Side-chain swaps in a minibinder against a DUF1761 domain-containing protein

The target was a DUF1761 domain-containing protein from Gammaproteobacteria: MLNVSLGKFVWTFVVAYFFCSMLNWGIAEFLLNDWAAPYFEGFVRSGDGASASINIVKMSVGFGIVLFISAWWFSTIQAPTSWVVRAIYVGTMVSVAAFFGTYTFISGWGNVNWWPLMVTAVCDTGSIVPGTLLLGWLQTLGRN

The starting design was a 64-residue minibinder: MFFFYRSKKSSKTRIKAFLRYFLSFATFLLKIIAAYNGDPKTKEAAERLEKLSKKIFKELDKLD

This is the structural model for those sequences.
């Protein structure tokens, strides 16, 4: 059962999603991609116009699914009682499964180095956990 | 999933795009908070940020 109204869950999720996307884009664009690009050469799309467009949509949907699970889990459990601790706990647990687990699988059968994928998983966790924190904070607003 | 694509655009173009998104999001967030709390200071901050954003992009466009 949701801890908040469905309407409140939806708008707080939408805001958190844009925030999470902003953080992920910023980390990728300005910190990670220049370093990471040589390690992923031949594995990721090379950036044709139409191909780049489709790539962004798929990544956005995938990121949205991960944040949705974090948001739903956060919004349906009562423990830990501290909403800050609960957001960190849920966001981290979801990120371990979604990024560390799947990126390790990818390195197992893909021609891509494990270490750069794990650095990427850390960065992606650094988007989901703050996104879940913002969601939790927004859900405290306007309580009667 | 992390975005792995690389843009061929200049650093200036990439920074402008990110800054536009960041300022738009920050303005939107402040407007939502102001509507929820009814706080006139938060509403004023959102309006000031919106004005500042327009000035920033006007000046950045001159450098192109």
């Amino acid at each position: 059962m949701l801890n908040v109204s469905l309407g409140k869950f939806v708008w707080t999720f939408v805001v958190a999603y844009f925030f999470c996307s902003m953080l992920n884009w910023g980390i990728a664009e300005f910190l990670l991609n220049d370093w990471a690009a040589p390690y992923f050469e031949g594995f990721v799309r090379s950036g044709d116009g139409a191909s780049a467009s489709i790539n962004i949509v798929k990544m956005s949907v995938g990121f949205g699914i991960v944040l949705f699970i974090s948001a739903w889990w956060f919004s349906t459990i009562q423990a830990p009682t501290s909403w800050v601790v609960r957001a960190i706990y849920v966001g981290t647990m979801v990120s371990v499964a979604a990024f560390f687990g799947t990126y390790t699988f990818i390195s197992g059968w893909g021609n891509v180095n494990w270490w750069p994928l794990m650095v990427t998983a850390v960065c992606d966790t650094g988007s989901i956990v703050p996104g879940t924190l913002l969601l939790g904070w927004l859900q405290t607003l306007g309580r009667n | 999933m992390f975005f792995f694509y690389r843009s061929k655009k200049s650093s200036k173009t990439r920074i402008k795009a990110f800054l536009r998104y960041f300022l738009s999001f920050a303005t939107f967030l402040l407007k939502i908070i102001a509507a929820y709390n009814g706080d006139p200071k938060t509403k004023e901050a959102a309006e000031r940020l919106e004005k500042l954003s327009k000035k920033i992009f006007k000046e950045l466009d001159k450098l192109d």

All structures and outcomes described here were computed predictions, and binding was never measured.

The first design, p.Arg14His with p.Ile32Val, was a poorer predicted binder than the starting sequence, which remained the template, the best design so far and the basis for further swaps. In the binder's first helix, Arg14 had formed a salt bridge with target Glu29, and Ile32 had rested on target Trp11. The variant could not be placed reliably, and either the lost charge or the smaller side chain may have been responsible.

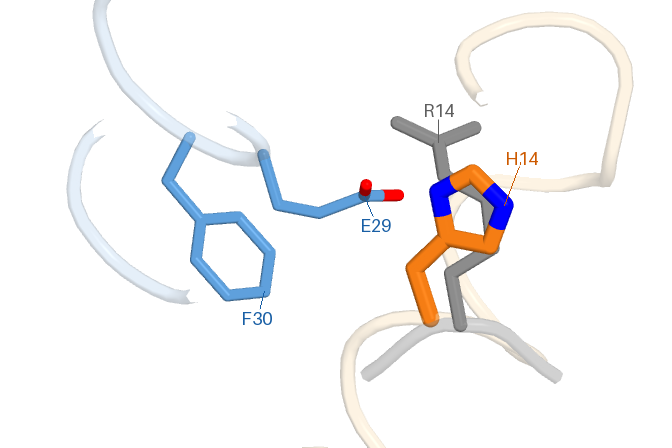
The p.Arg14His swap near target Glu29 and Phe30, with the old side chain in gray, the new one in orange and target residues in blue. Dashes in these pictures mark polar contacts in a single prediction; the description keeps to bonds found in a majority of the models.

Combining p.Phe22His with p.Tyr36Gln was predicted to diminish binding, and the template was kept. Binder Phe22 had lain against target Met22, and binder Tyr36 against target Trp11 and Leu141. Both swaps put more polar groups opposite hydrophobic residues, although no dependable model emerged to show the consequences.

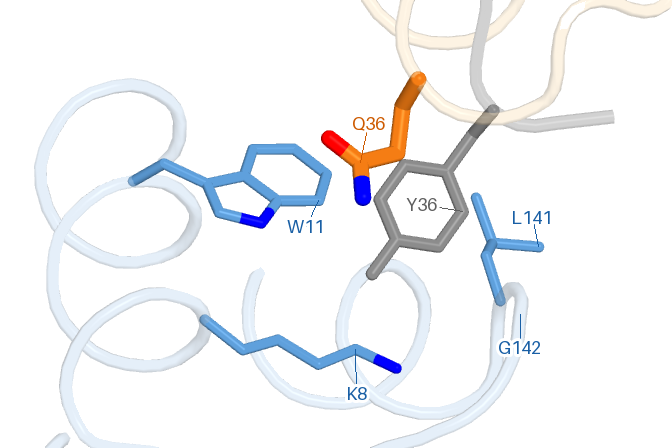
The p.Tyr36Gln swap beside target Trp11, Leu141 and Gly142.

A design carrying p.Met1Pro, p.Arg6His and p.Tyr21Asn was predicted to destabilize the complex and was dropped. In the binder's N-terminal loop, Met1 and Arg6 had contacted target Tyr103 and Asn33, respectively. Binder Tyr21 had hydrogen-bonded to the backbone of target Phe18 while covering target Met22 and Trp25. With the new arrangement uncertain, no single loss could be blamed.

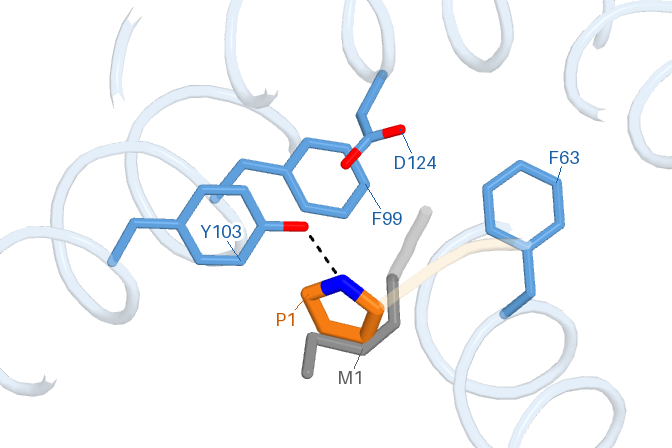
The p.Met1Pro swap among target Phe63, Phe99, Tyr103 and Asp124.

On its own, p.Ser11Lys was predicted to be beneficial, and this design became the template. Binder Ser11, in the first helix, had no stable partner, whereas lysine just reached target Asp34. Attraction between opposite charges plausibly explained the gain, which came even though binder Phe2 lost contact with target Asn24.

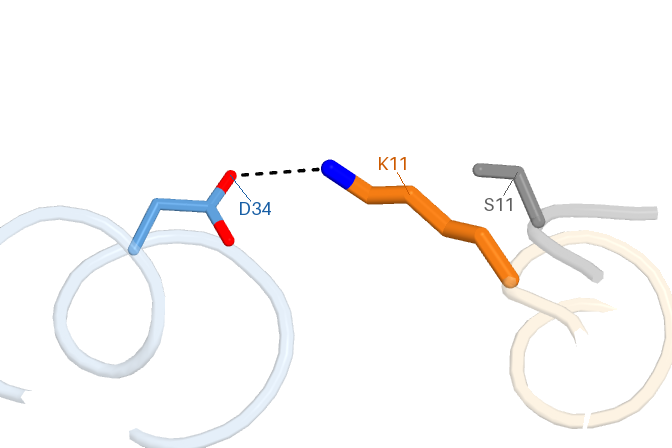
The p.Ser11Lys swap and target Asp34.

The loop swap p.Tyr5Ser was predicted to be deleterious and was not retained. Binder Tyr5 had only grazed target Glu29, Asn33 and Gly47, yet the serine variant had no well-defined position on the target. Such light contacts did not readily explain the result.

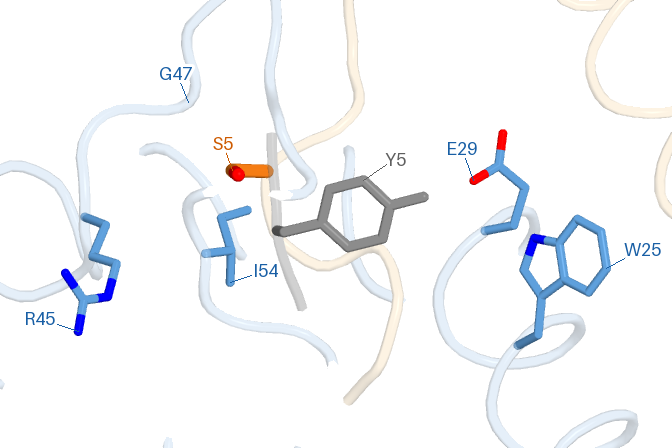
The p.Tyr5Ser swap with target Trp25, Glu29 and Gly47.

Pairing p.Tyr21Phe with p.Tyr36Ala gave a poorer predicted binder, leaving the template unchanged. Binder Tyr21 had hydrogen-bonded to the backbone of target Phe18, and binder Tyr36 to target Trp11. Neither new side chain could make such a bond, but this explanation remained tentative without a trustworthy model of the complex.

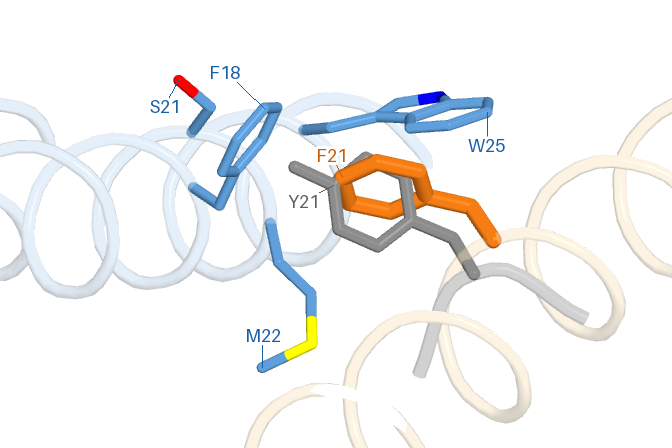
The p.Tyr21Phe swap near target Phe18, Met22 and Trp25.

Together, p.Phe3Trp, p.Phe4Met and p.Phe22Tyr were predicted to be severely damaging and were discarded. Binder Phe3 had brushed target Met59, binder Phe4 had met target Phe40, and binder Phe22 had leaned on target Met22. The variant's placement was unresolved. A reshaped loop or a hydroxyl beside the methionine might have contributed.

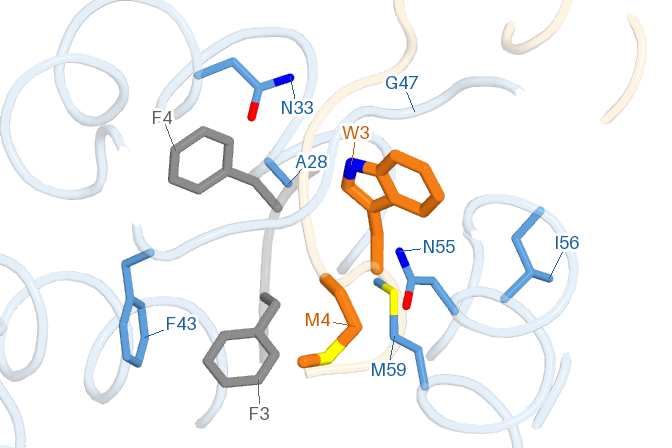
The p.Phe3Trp and p.Phe4Met swaps, with the variant laid onto the earlier design's pose, near target Ala28, Asn33 and Met59.

The design with p.Ser7Ala and p.Tyr36Asn was a better predicted binder and replaced the template. Binder position 7, in the loop, made no lasting contact before or after. Binder Asn36 still touched target Leu141 but gave up the tyrosine's hydrogen bond to target Trp11, suggesting that this bond was dispensable. Meanwhile, binder Phe2 gained contacts with target Ser21 and Asn24, so the benefit may have been indirect.

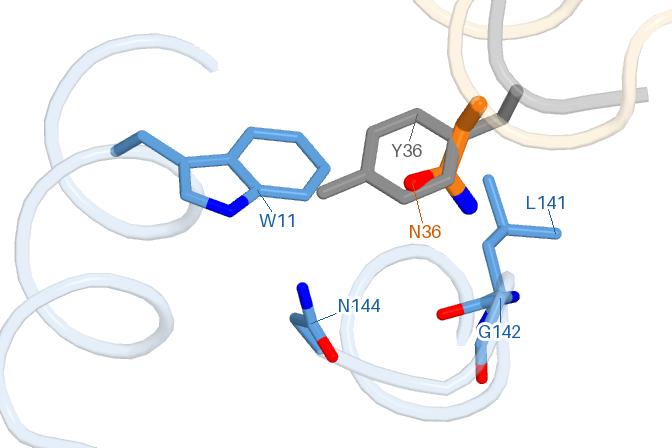
The p.Tyr36Asn swap beside target Trp11, Leu141 and Gly142.

Introducing p.Phe3Val and p.Phe28Pro was predicted to diminish binding, so neither was kept. Binder Phe3 had nestled among target Ala28, Leu32, Phe40 and Thr120, with a backbone hydrogen bond to target Asn33, whereas valine made only glancing contacts. Binder Pro28 lost a faint contact with target Val15, and binder Tyr21 lost its hydrogen bond. Both an underfilled site and a helix disturbed by proline were plausible causes.

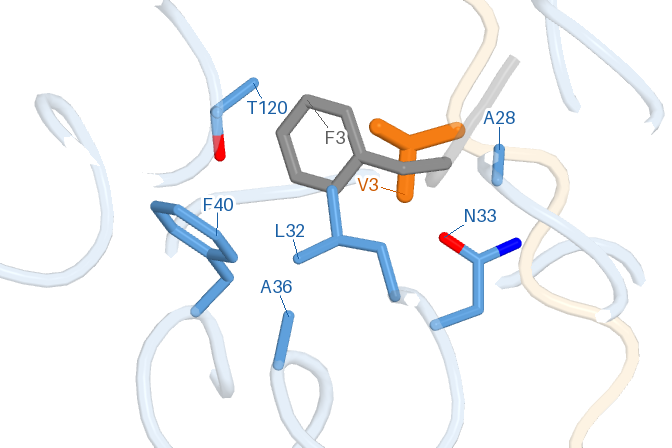
The p.Phe3Val swap among target Ala28, Leu32, Phe40 and Thr120.

The combination of p.Met1Pro, p.Ile15Arg and p.Phe25His was predicted to be neutral, and the template stood. The binder shifted, and its first residue moved from target Asp124 to Tyr103. Binder Arg15 gained a salt bridge to target Glu29, as did binder Lys11 and Arg14 to target Asp34. However, binder His25 lacked the phenylalanine's contacts with target Val15 and Phe19, and binder Phe2 lost its backbone hydrogen bond to target Asn24. Gains and losses may have cancelled.

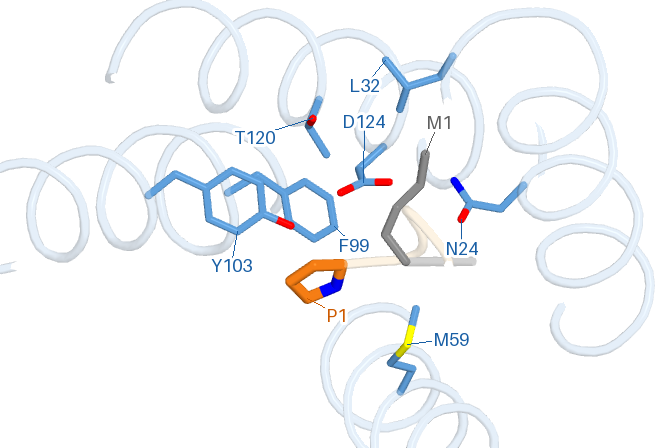
The p.Met1Pro swap with target Tyr103, Thr120 and Asp124.

Alone, p.Ile32Arg was predicted to destabilize the complex greatly and was rejected. Binder Ile32 had sat against target Trp11, and the arginine variant found no reliable bound position. A long, charged side chain was probably ill suited to this hydrophobic stretch of the target helix.

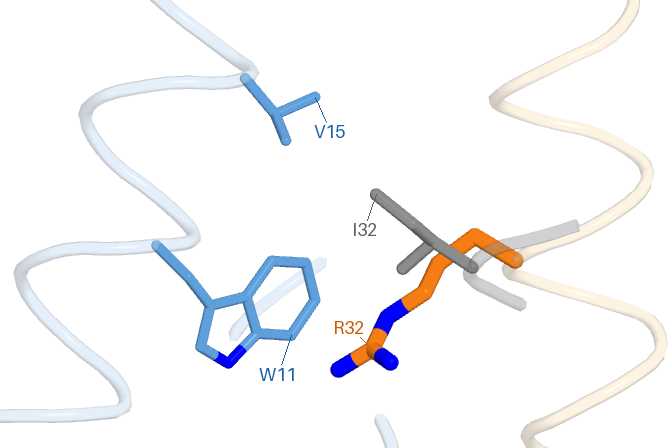
The p.Ile32Arg swap beside target Trp11 and Val15.

Next, p.Ile15Arg with p.Phe28Ala was predicted to boost binding, and both swaps entered the template. Binder Arg15 preserved the isoleucine's contact with target Phe30 while adding a salt bridge to target Glu29 and a hydrogen bond to that residue's backbone. Arginine, with its aliphatic stem and charged tip, seemed well matched to neighbouring aromatic and acidic residues. Binder Ala28 gave up only a marginal contact with target Val15, though the effects of the two swaps could not be separated.

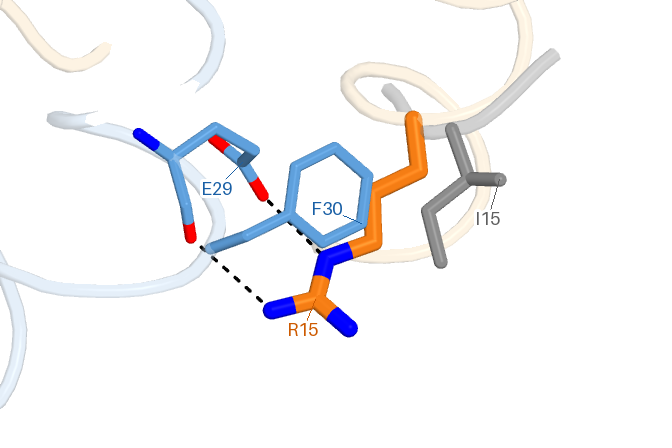
The p.Ile15Arg swap near target Glu29 and Phe30.

The loop swaps p.Phe3Trp and p.Tyr5Val were predicted to be tolerated, without displacing the template. Binder Trp3 lay against target Asn24, away from the phenylalanine's site at target Ala28, Leu32, Thr120 and Asp124. Binder Val5 exchanged the tyrosine's contact with target Ile56 for slight ones with target Asn33, Val44 and Ile54. The loop apparently had more than one acceptable arrangement.

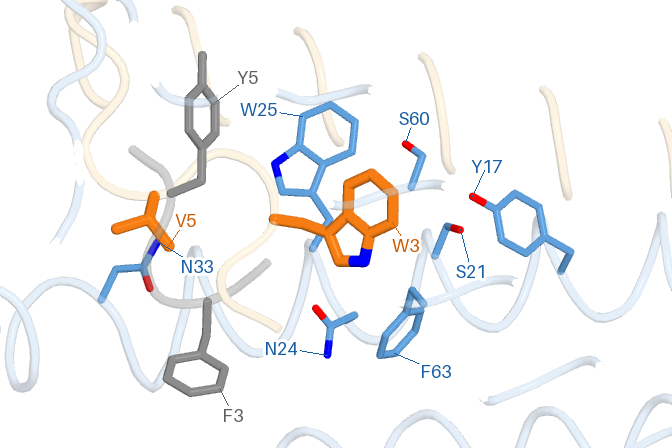
The p.Phe3Trp and p.Tyr5Val swaps, with the old binder laid onto the new pose, near target Asn24, Trp25 and Asn33.

A design bearing p.Phe3Gln, p.Arg15Ile and p.Tyr21Gln was a far poorer predicted binder and was set aside. It removed the binder's Phe3 ring from target Ala28 and Leu32, its Arg15 charge from target Glu29, and its Tyr21 ring from target Met22 and Trp25. No convincing complex was obtained, perhaps because several anchors changed at once.

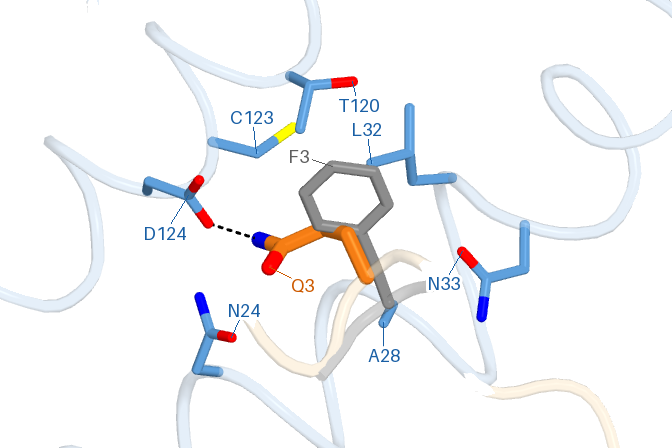
The p.Phe3Gln swap among target Ala28, Leu32, Thr120 and Asp124.

Jointly, p.Met1Pro and p.Leu29Ser were predicted to be advantageous, yielding a new template. Binder Pro1 kept the contact with target Asp124 and added target Phe63. Binder Ser29 settled against target Val15, which leucine had only skimmed. Binder Ile32 and Ile33 also reached that valine, and Ile33 met target Leu138. The smaller residue may have let this end of the helix sit closer, although binder Tyr21 lost its hydrogen bond and binder Phe25 left target Val15 and Phe19.

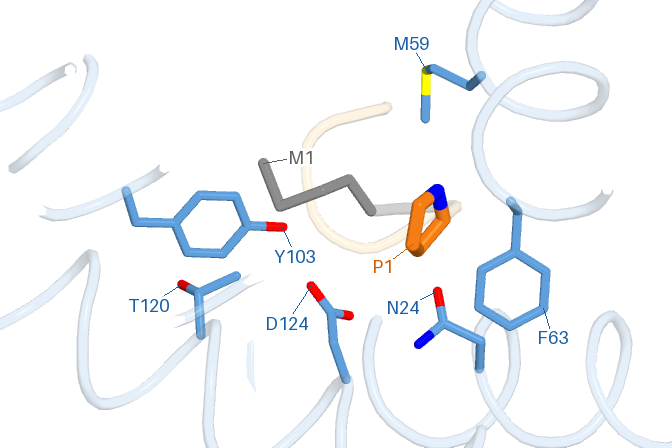
The p.Met1Pro swap near target Phe63, Tyr103 and Asp124.

The pair p.Tyr21Asn and p.Glu44Ala was predicted to be neutral and was not carried forward. Binder Asn21 touched target Met22 and Trp25 just as tyrosine had, suggesting that this template did not need the ring. Binder position 44, in the second helix, had no steady target partner in either form.

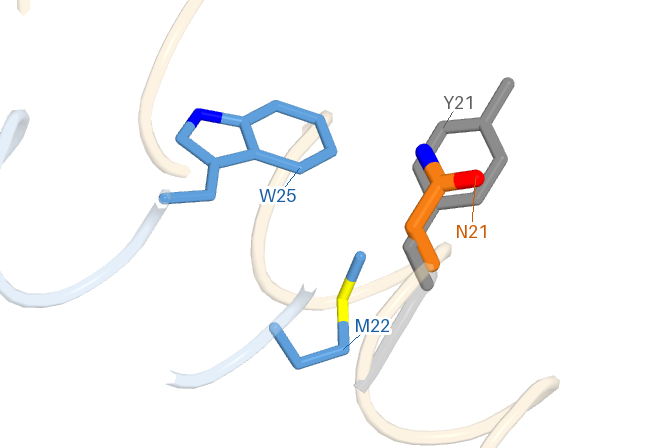
The p.Tyr21Asn swap beside target Met22 and Trp25.

When p.Tyr21Asn came with p.Phe25His and p.Asn37Thr, the swaps were predicted to stabilize the complex and joined the template. Binder Asn21 stayed on target Met22 and Trp25, and binder His25 on target Phe18 and Met22. Binder Thr37 retained target Trp11 and added Leu141, possibly through its methyl group. Elsewhere, binder Ala28 reached target Phe18, while binder Phe18 left target Met22. The gain could not be assigned to one swap.

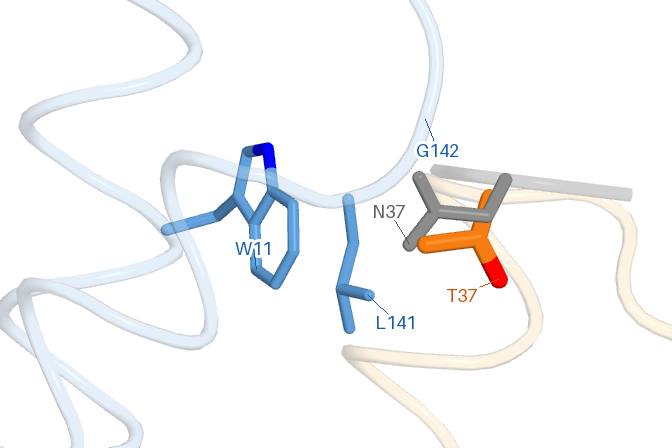
The p.Asn37Thr swap with target Trp11, Leu141 and Gly142.

Adding p.Phe3Trp and p.Ile32Leu left predicted binding essentially unchanged, and the template was retained. Binder Phe3 had touched target Tyr103 and Thr120, whereas tryptophan lay among target Ala28, Leu32, Phe40 and Thr120, with a backbone hydrogen bond to target Asn33. Binder Leu32 kept target Val15 but traded Trp11 for Val14. Both swaps conserved hydrophobic character, which may explain the tolerance.

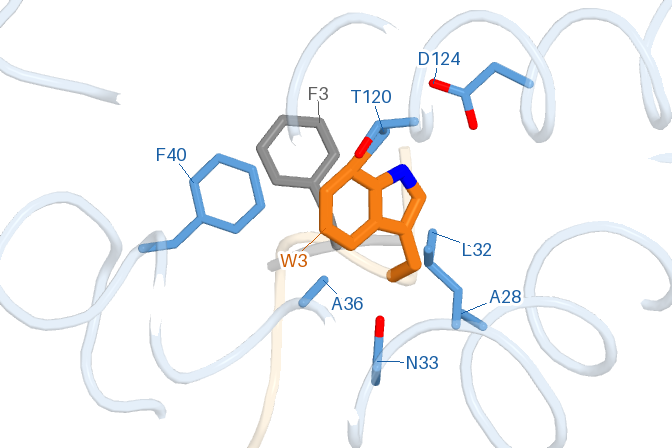
The p.Phe3Trp swap among target Ala28, Leu32, Asn33, Phe40 and Thr120.

The best design overall, a far better predicted binder than the start and one with a confidently modelled interface, carried p.Met1Pro, p.Ser7Ala, p.Ser11Lys, p.Ile15Arg, p.Tyr21Asn, p.Phe25His, p.Phe28Ala, p.Leu29Ser, p.Tyr36Asn and p.Asn37Thr: PFFFYRAKKSKKTRRKAFLRNFLSHATASLKIIAANTGDPKTKEAAERLEKLSKKIFKELDKLD

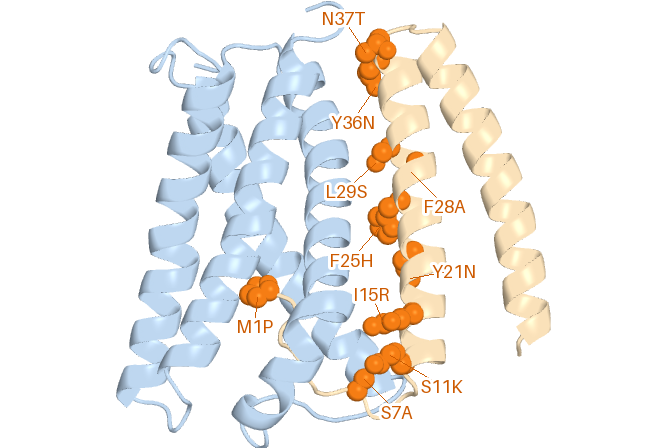
The whole final complex, with the target in pale blue, the binder in pale orange and side chains that differ from the start as orange spheres.

In sum, the predictions favored positive charges at binder positions 11, 14 and 15, facing target Glu29 and Asp34. They favored keeping binder Phe18 against target Trp25 and Phe30, binder Phe22 against target Met22, and aliphatic residues at binder positions 32 and 33 against the patch formed by target Trp11, Val15 and Leu138. In the binder's loop, Pro1 followed by two aromatic residues engaged target Asn24, Tyr103, Thr120 and Asp124. Smaller or polar residues suited binder positions 21, 25, 28, 29, 36 and 37, but only particular combinations supported this. The predictions argued most directly against arginine at binder position 32 and serine at position 5. Less certainly, because other swaps accompanied them, they also disfavored proline within the first helix, a non-aromatic residue at position 3, and replacement of binder Arg14 or Phe22.